The surface this binder covers is a largely helical patch on a putative enzyme from Enterobacteriaceae. Leucines, alanines and phenylalanines make much of it hydrophobic, with charged side chains alongside. The binder is a 118-residue nanobody, numbered sequentially along its chain rather than by an antibody scheme.

Target sequence: MPLQQGDTLERLGGLRVLRIDGEVFVNGEKINSPHRPALDALATHLTLRADHFGDALEDPSFLAMLAALVNSGYWFFGD

Starting nanobody: QVQLQESGGGLVQAGGSLRLSCAASGTISIIIQMGWYRQAPGKEREFVATILISGSTNYADSVKGRFTISRDNAKNTVYLQMNSLKPEDTAVYYCAVRTFRALTGLYWGQGTQVTVSS

A model of the two together, with the target as the first chain:
Amino acid sequence: MPLQQGDTLERLGGLRVLRIDGEVFVNGEKINSPHRPALDALATHLTLRADHFGDALEDPSFLAMLAALVNSGYWFFGD
Amino acid sequence: QVQLQESGGGLVQAGGSLRLSCAASGTISIIIQMGWYRQAPGKEREFVATILISGSTNYADSVKGRFTISRDNAKNTVYLQMNSLKPEDTAVYYCAVRTFRALTGLYWGQGTQVTVSS
């Protein structure tokens, strides 16, 4: 089911996101979560939708981590 | 904004059943999670059940096997079927909704009273 406009999470242009030995680093800082597919999605896609995260969206710790990335300006919600 | 309207609460005898409904409106963002929480007098609000847009569900141990959460995505409505009710289920039941854009924030209903008499 396609998401409506405004339901995308966009990565800041030029942000350095790396995967090294299964670990994900954002602007040089390692981010941690047991939700590996969701972390991989953050590293892989410039534009994400809710379904990229699957069951990770039920985990308050993952949501808090994602909110921190948004509050830092590294990701932002699309129009 | 999301507005939540709960219904279906009331007084029921122990062993009885109730079905709660919560309709969400104000549809700017996708609703990724809908759920129910409850608060008995003098106690902290506690988790009861959630359902994700994918259909994945989670329940508090105290209600597993007795309560069933479901949603109607076309109506943006979540339901809680409560069977085998016990006096300890007596509480105000709150509908809660998480949208993708809100992430850690929840929108809350005003609550509906459920009272289970012995």

Nothing here is measured in a laboratory: structures and outcomes alike are computed.

At the start, the binder's CDR3 loop sets Phe100 among target Asp7, Leu9, Arg49, Ala50, Phe53 and Phe77, and Leu103 against target Leu66, Ala67 and Phe77. CDR1 reaches target Asp7 and Leu57, while CDR2 meets target Glu58. Each round mutates the best design so far, called the reference, and is judged against it.

## Round 1: Ser54 and Arg101

Is S54R/R101I beneficial, detrimental or neutral? It is predicted to be strongly detrimental. In the reference, binder Arg101 lies against target Phe77 and hydrogen-bonds to the backbone of target Gly78, while binder Ser54 has no steady partner. The variant cannot be placed reliably on the target. An isoleucine side chain donates no hydrogen bonds, which may contribute, but the two mutations cannot be separated.

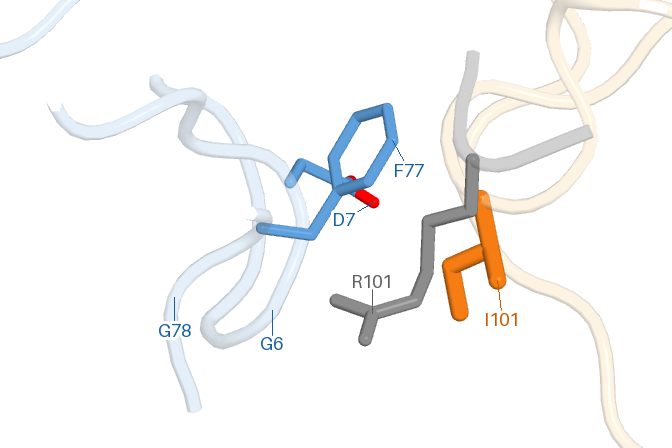
R101I overlaid on the reference pose, with the old side chain gray, the new one orange, and target Gly6, Asp7, Phe77 and Gly78 blue. In every panel, a dashed line is a polar contact in that particular model; the text goes by what most predictions agree on, which may be fewer bonds.

## Round 2: Ile30 and Gln33

Does I30T/Q33E help or harm binding? It helps in the prediction, and both mutations enter the new reference. In CDR1, Ile30 only grazes target Asp7, whereas Thr30 rests against target Ala50. Binder position 33 has no steady contact as either glutamine or glutamate. The smaller, more polar threonine may fit this spot better, though an indirect effect of the glutamate remains possible.

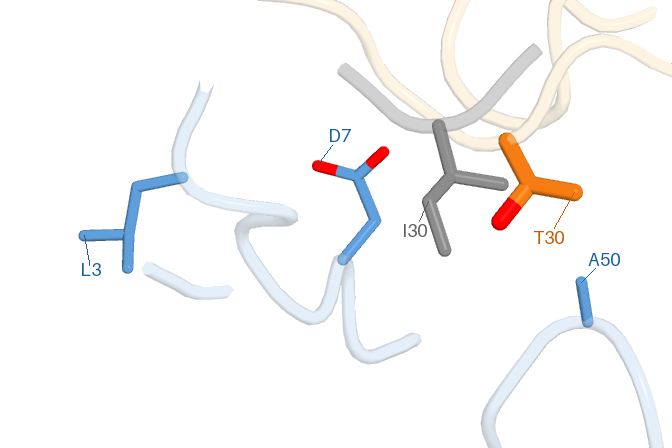
I30T beside target Leu3, Asp7 and Ala50.

## Round 3: Ile53 and Phe100

After I53A/F100S, how does the binder compare with the reference? It is predicted to bind far worse. Binder Ile53 leans on target Glu58, and binder Phe100 occupies its mostly hydrophobic pocket, which now includes target Leu57. No dependable pose emerges for the variant. A small, polar serine would probably leave that pocket unfilled, and alanine offers less surface too.

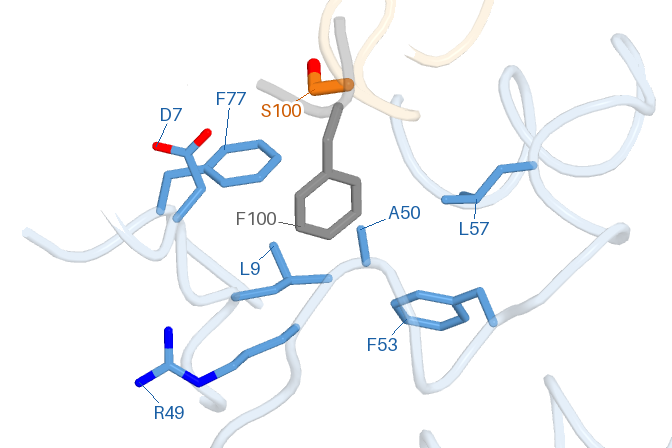
F100S overlaid on the reference pose, among target Leu9, Phe53, Leu57 and Phe77.

## Round 4: Thr30 and Arg101

Could T30E/R101I give a tighter hold? No, the predicted hold is much looser. In this reference, binder Arg101 also forms a salt bridge with target Asp7, which isoleucine cannot supply. Replacing binder Thr30 with glutamate would put a negative charge by target Ala50, perhaps uncomfortably near that aspartate. Either could matter, but the variant's placement is uncertain.

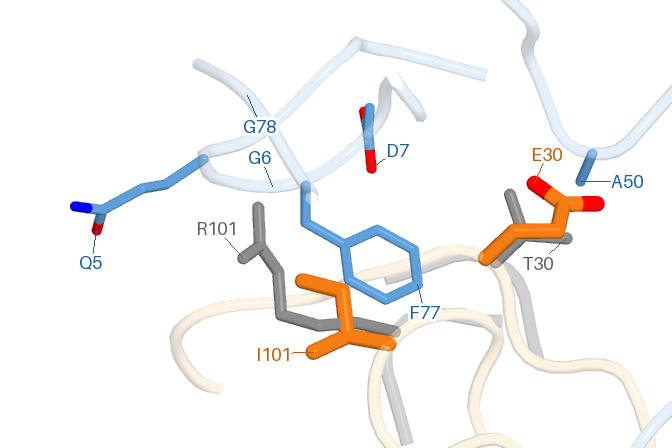
T30E/R101I with target Asp7, Ala50, Phe77 and Gly78.

## Round 5: Ser29 and Phe100

Where does S29Y/F100W stand relative to the reference? It falls far behind in predicted binding. Binder Ser29 hydrogen-bonds to target Asp7, a residue that also borders the pocket for binder Phe100. Both replacements are bulkier and may crowd this region, although the variant yields no trustworthy contacts to confirm that.

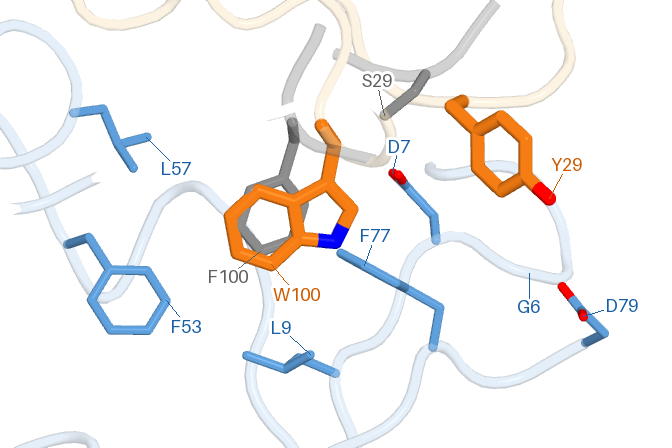
S29Y/F100W with target Asp7, Leu9, Phe53 and Phe77.

## Round 6: Ile32 and Arg98

Would you call I32R/R98N beneficial, detrimental or neutral? The computed effect is severely detrimental. Binder Ile32 touches target Leu57, and binder Arg98 lies along target Leu63, presumably using its hydrocarbon stem. The variant finds no convincing position. Bringing a charge to one leucine and a short polar group to the other plausibly spoils both contacts.

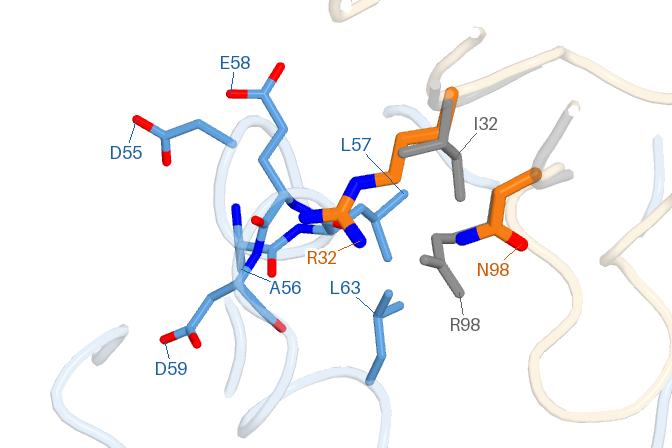
I32R/R98N overlaid on the reference pose, near target Leu57, Glu58 and Leu63.

## Round 7: Ser54 and Phe100

Put plainly, does S54H/F100V help or harm? It is predicted to harm binding greatly. Binder Ser54 now hydrogen-bonds to target Glu58, an arrangement that a larger histidine may not reproduce. Valine at binder position 100 stays hydrophobic but probably lacks the ring's reach across the pocket. How the variant would sit is unresolved.

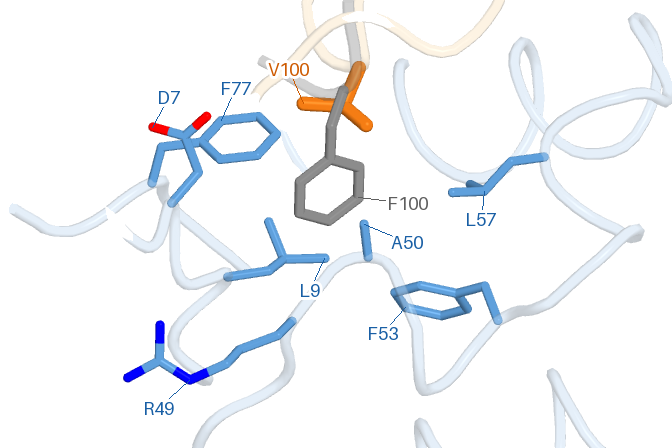
F100V overlaid on the reference pose, among target Leu9, Ala50, Phe53 and Phe77.

## Round 8: Ile28 and Leu103

How does the binder compare once it carries I28V/L103Y? Its modelled binding is far worse than the reference's. Binder Ile28 only brushes target Gln4, while binder Leu103 sits on target Leu66, Ala67 and Phe77. Tyrosine may press a hydroxyl into that nonpolar patch without a partner, but with paired mutations and no reliable pose, this is only an inference.

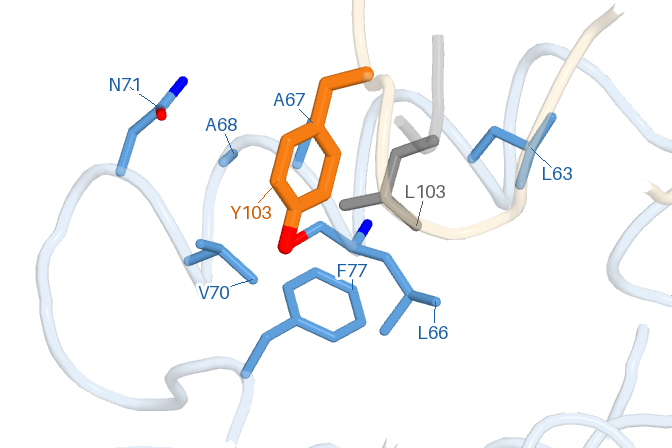
L103Y overlaid on the reference pose, by target Leu66, Ala67, Val70 and Phe77.

## Round 9: Phe100 and Arg101

Might F100V/R101E tighten the grip? No, a far looser grip is expected. The pair removes the binder's pocket-filling ring and reverses the charge that pairs with target Asp7. Lost packing and repulsion between acidic groups could together explain why no credible complex appears.

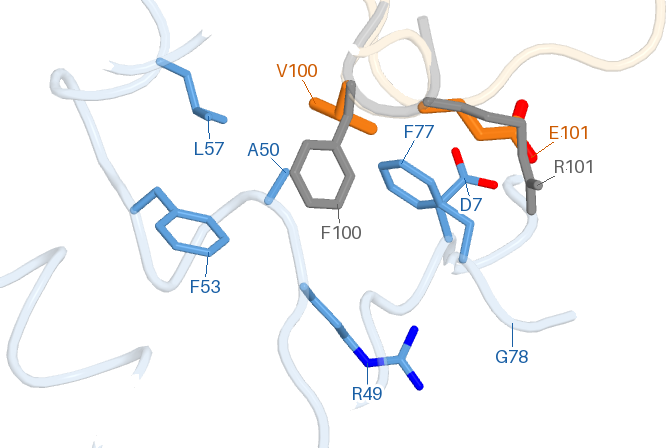
F100V/R101E overlaid on the reference pose, with target Asp7, Phe53, Phe77 and Gly78.

## Round 10: Ile53 and Phe100

Is I53S/F100W ahead of the reference, behind it or level? It is behind in predicted binding. Binder Trp100 keeps the phenylalanine's partners, reaches target Leu66 and hydrogen-bonds to the backbone of target Asp7. Binder Arg101 also gains a hydrogen bond to the backbone of target Gly6. Binder Ser53, however, loses the isoleucine's contact with target Glu58. That loss or a strained tryptophan may outweigh the gains; the contacts alone do not settle it.

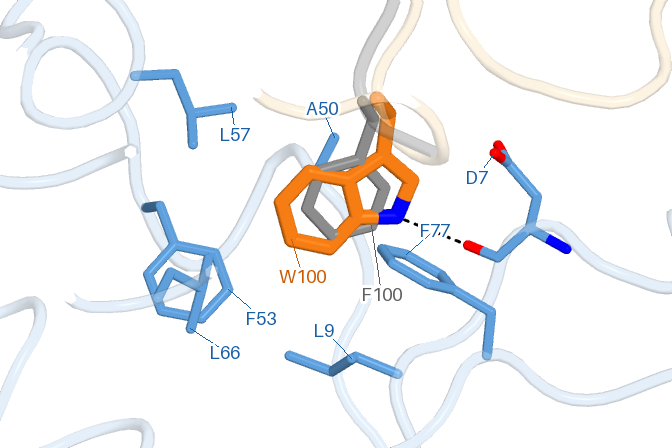
F100W among target Asp7, Phe53, Leu66 and Phe77.

## Round 11: Arg101 and Thr104

Which word suits R101L/T104L: beneficial, detrimental or neutral? Detrimental, and heavily so in the prediction. Leucine cannot replace the polar bonds from binder Arg101 to target Asp7 and Gly78. It may also be too large where binder Thr104 meets target Leu63 and Ala64. The variant's own contacts are too uncertain to read.

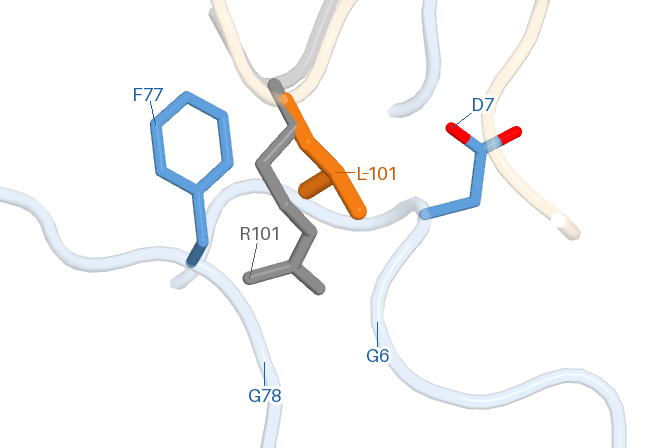
R101L beside target Gly6, Asp7, Phe77 and Gly78.

## Round 12: Ser29 and Thr104

Is S29F/T104S a help or a harm? It does considerable harm to computed binding. Phenylalanine removes the hydroxyl that binder Ser29 offers target Asp7, and serine trims a methyl from binder Thr104 near target Leu63 and Ala64. No clear pose results. Together with round 5, this suggests that position 29 dislikes large rings, though neither round isolates it.

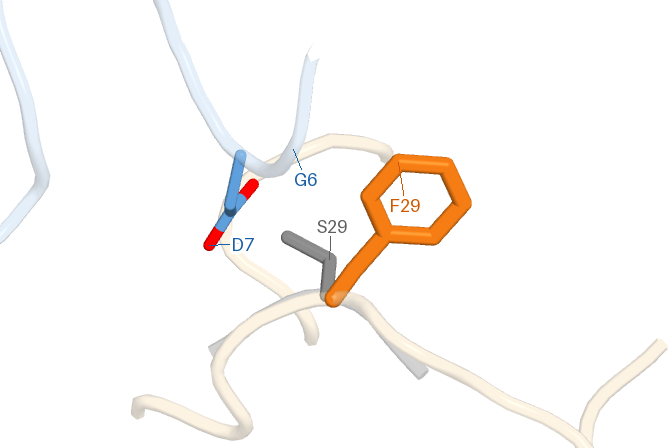
S29F next to target Gly6 and Asp7.

## Round 13: Arg101 and Thr104

Following R101F/T104N, how does the binder measure up? It is expected to bind far worse than the reference. A ring at binder position 101 could in principle still lie on target Phe77, but it forms neither of arginine's polar bonds. Asparagine may suit target Leu63 and Ala64 less well than threonine does. The variant's position remains in doubt.

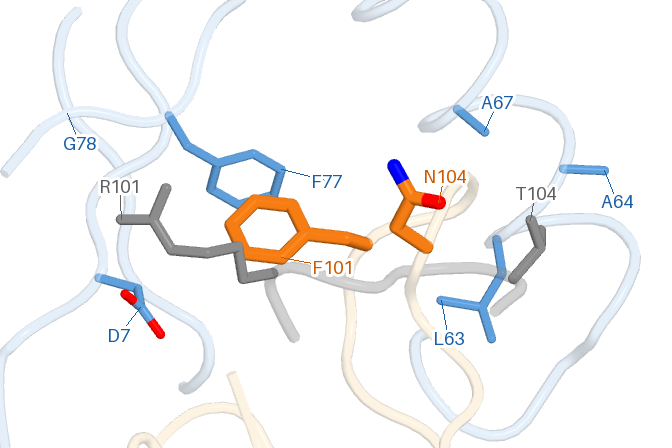
R101F/T104N overlaid on the reference pose, with target Asp7, Leu63, Ala64 and Phe77.

## Round 14: Arg101 and Leu103

Could R101L/L103F hold the target more tightly? No, the modelled hold is much looser. The binder again gives up the arginine that links it to target Asp7 and Gly78, while enlarging the side chain facing target Leu66 and Ala67. With no well-defined complex, this pair says little about the new ring on its own.

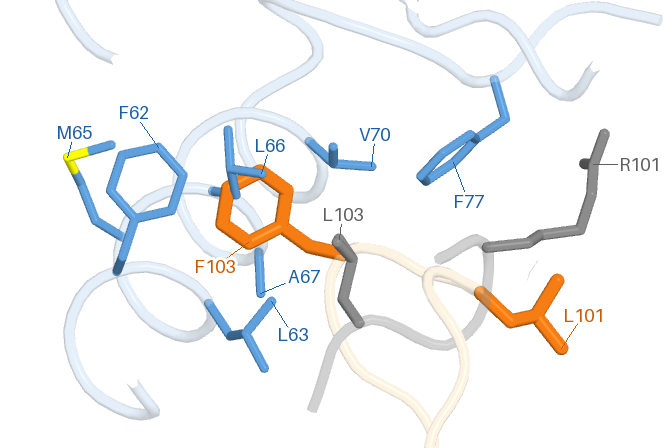
R101L/L103F overlaid on the reference pose, near target Leu63, Leu66, Val70 and Phe77.

## Round 15: Ile53 and Leu106

Where would you place I53L/L106P against the reference? The prediction puts it far behind. Binder Ile53 touches target Glu58, and leucine is a mild substitute, while binder Leu106 has no lasting target contact. The contacts therefore do not explain why the variant lacks a secure pose. Proline restricts the backbone and might distort CDR3.

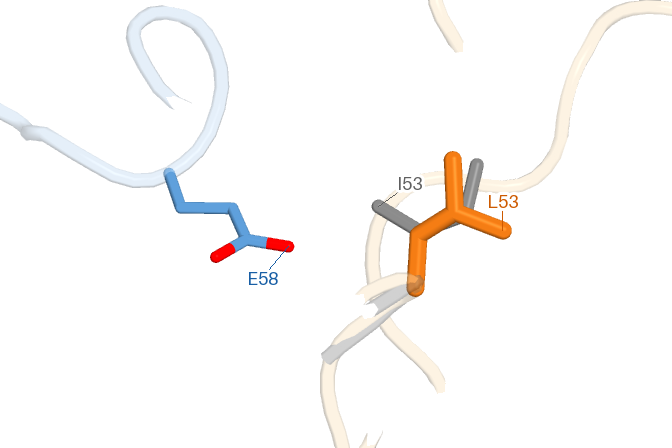
I53L beside target Glu58.

## Round 16: Leu52 and Leu103

Does L52Y/L103F count as beneficial, detrimental or neutral? It is predicted to be highly beneficial, and both mutations join the reference. Binder Phe103 keeps the leucine's contacts with target Leu66, Ala67 and Phe77 and adds target Leu63 and Val70, while binder Thr104 lets go of that Leu63. Binder Tyr52 rests on target Glu58, as the leucine does.

Fuller coverage of the hydrophobic helix is a likely reason, although the tyrosine may share the credit. The contrast with round 14 suggests that losing the arginine is the trouble there.

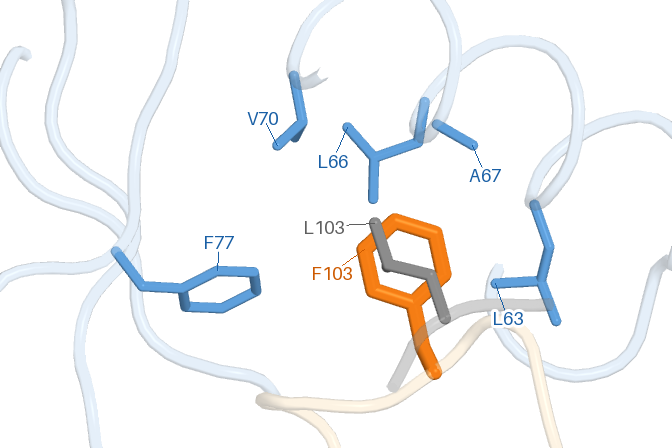
L103F against target Leu63, Leu66, Ala67, Val70 and Phe77.

## Round 17: Thr30 and Tyr52

Does T30V/Y52P help the binder or harm it? It harms predicted binding. Binder Val30 retains the backbone hydrogen bond to target Asp7 and the contact with target Ala50, and binder Pro52 still meets target Glu58. The losses lie elsewhere: binder Arg98 leaves target Leu63, and binder Phe100 leaves target Leu9. A change in loop shape or seating may be passed on to CDR3.

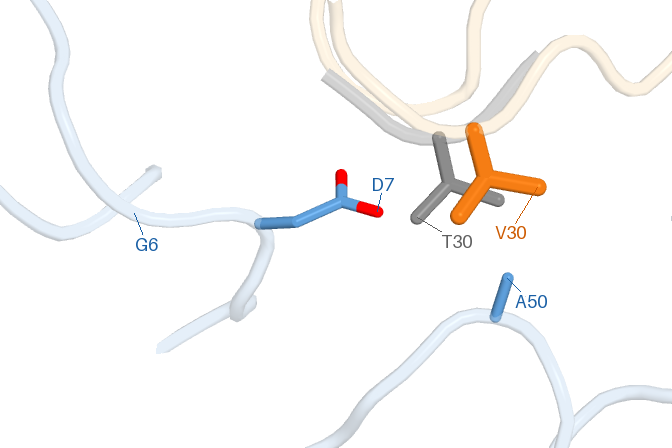
T30V with target Gly6, Asp7 and Ala50.

## Round 18: Tyr52 and Thr104

With Y52H/T104A, how does binding compare with the reference? It is computed to be far worse. Binder Tyr52 lies against target Glu58, whereas binder Thr104 now only skims target Ala67. The variant cannot be positioned with confidence. Histidine's smaller ring may pack less well, or threonine may support the shape of CDR3, but these modest contacts hardly account for so large a drop.

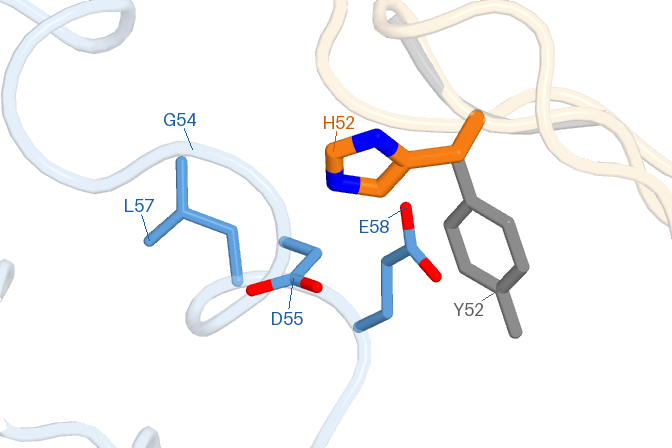
Y52H overlaid on the reference pose, near target Gly54, Asp55, Leu57 and Glu58.

## What this surface asks of a binder

The best design comes from round 16 and carries I30T/Q33E/L52Y/L103F. It is predicted to bind far better than the starting nanobody, and its interface is modelled with confidence.

Final sequence: QVQLQESGGGLVQAGGSLRLSCAASGTISTIIEMGWYRQAPGKEREFVATIYISGSTNYADSVKGRFTISRDNAKNTVYLQMNSLKPEDTAVYYCAVRTFRAFTGLYWGQGTQVTVSS

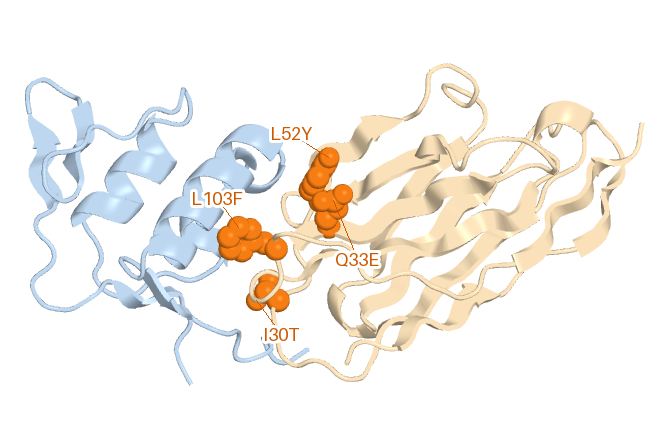
The whole final complex, with the target pale blue, the binder pale orange and the side chains changed from the start as orange spheres.

The predictions favor an interface built on two phenylalanines in CDR3. Binder Phe100 fills the pocket around target Leu9, Ala50, Phe53 and Phe77, and binder Phe103 covers target Leu63, Leu66, Ala67 and Val70. Between them, they favor arginine at position 101, which can both lie on target Phe77 and hydrogen-bond to the backbone of target Gly78.

Around this core, the preferred binder has small, polar Ser29 and Thr30 by target Asp7, hydrophobic Ile32 on target Leu57, and the long Arg98 on target Leu63. At target Glu58, binder Tyr52 supplies packing and binder Ser54 a hydrogen bond.

The predictions disfavor every tested variant that replaces binder Phe100 or Arg101, including one that gains contacts. They also disfavor variants with a large ring at binder position 29, tyrosine at 103, a substitute for Thr104, or proline at 52 or 106. Because the mutations come in pairs, each preference is an inference, firmest at positions 100 and 101, where many different pairs agree.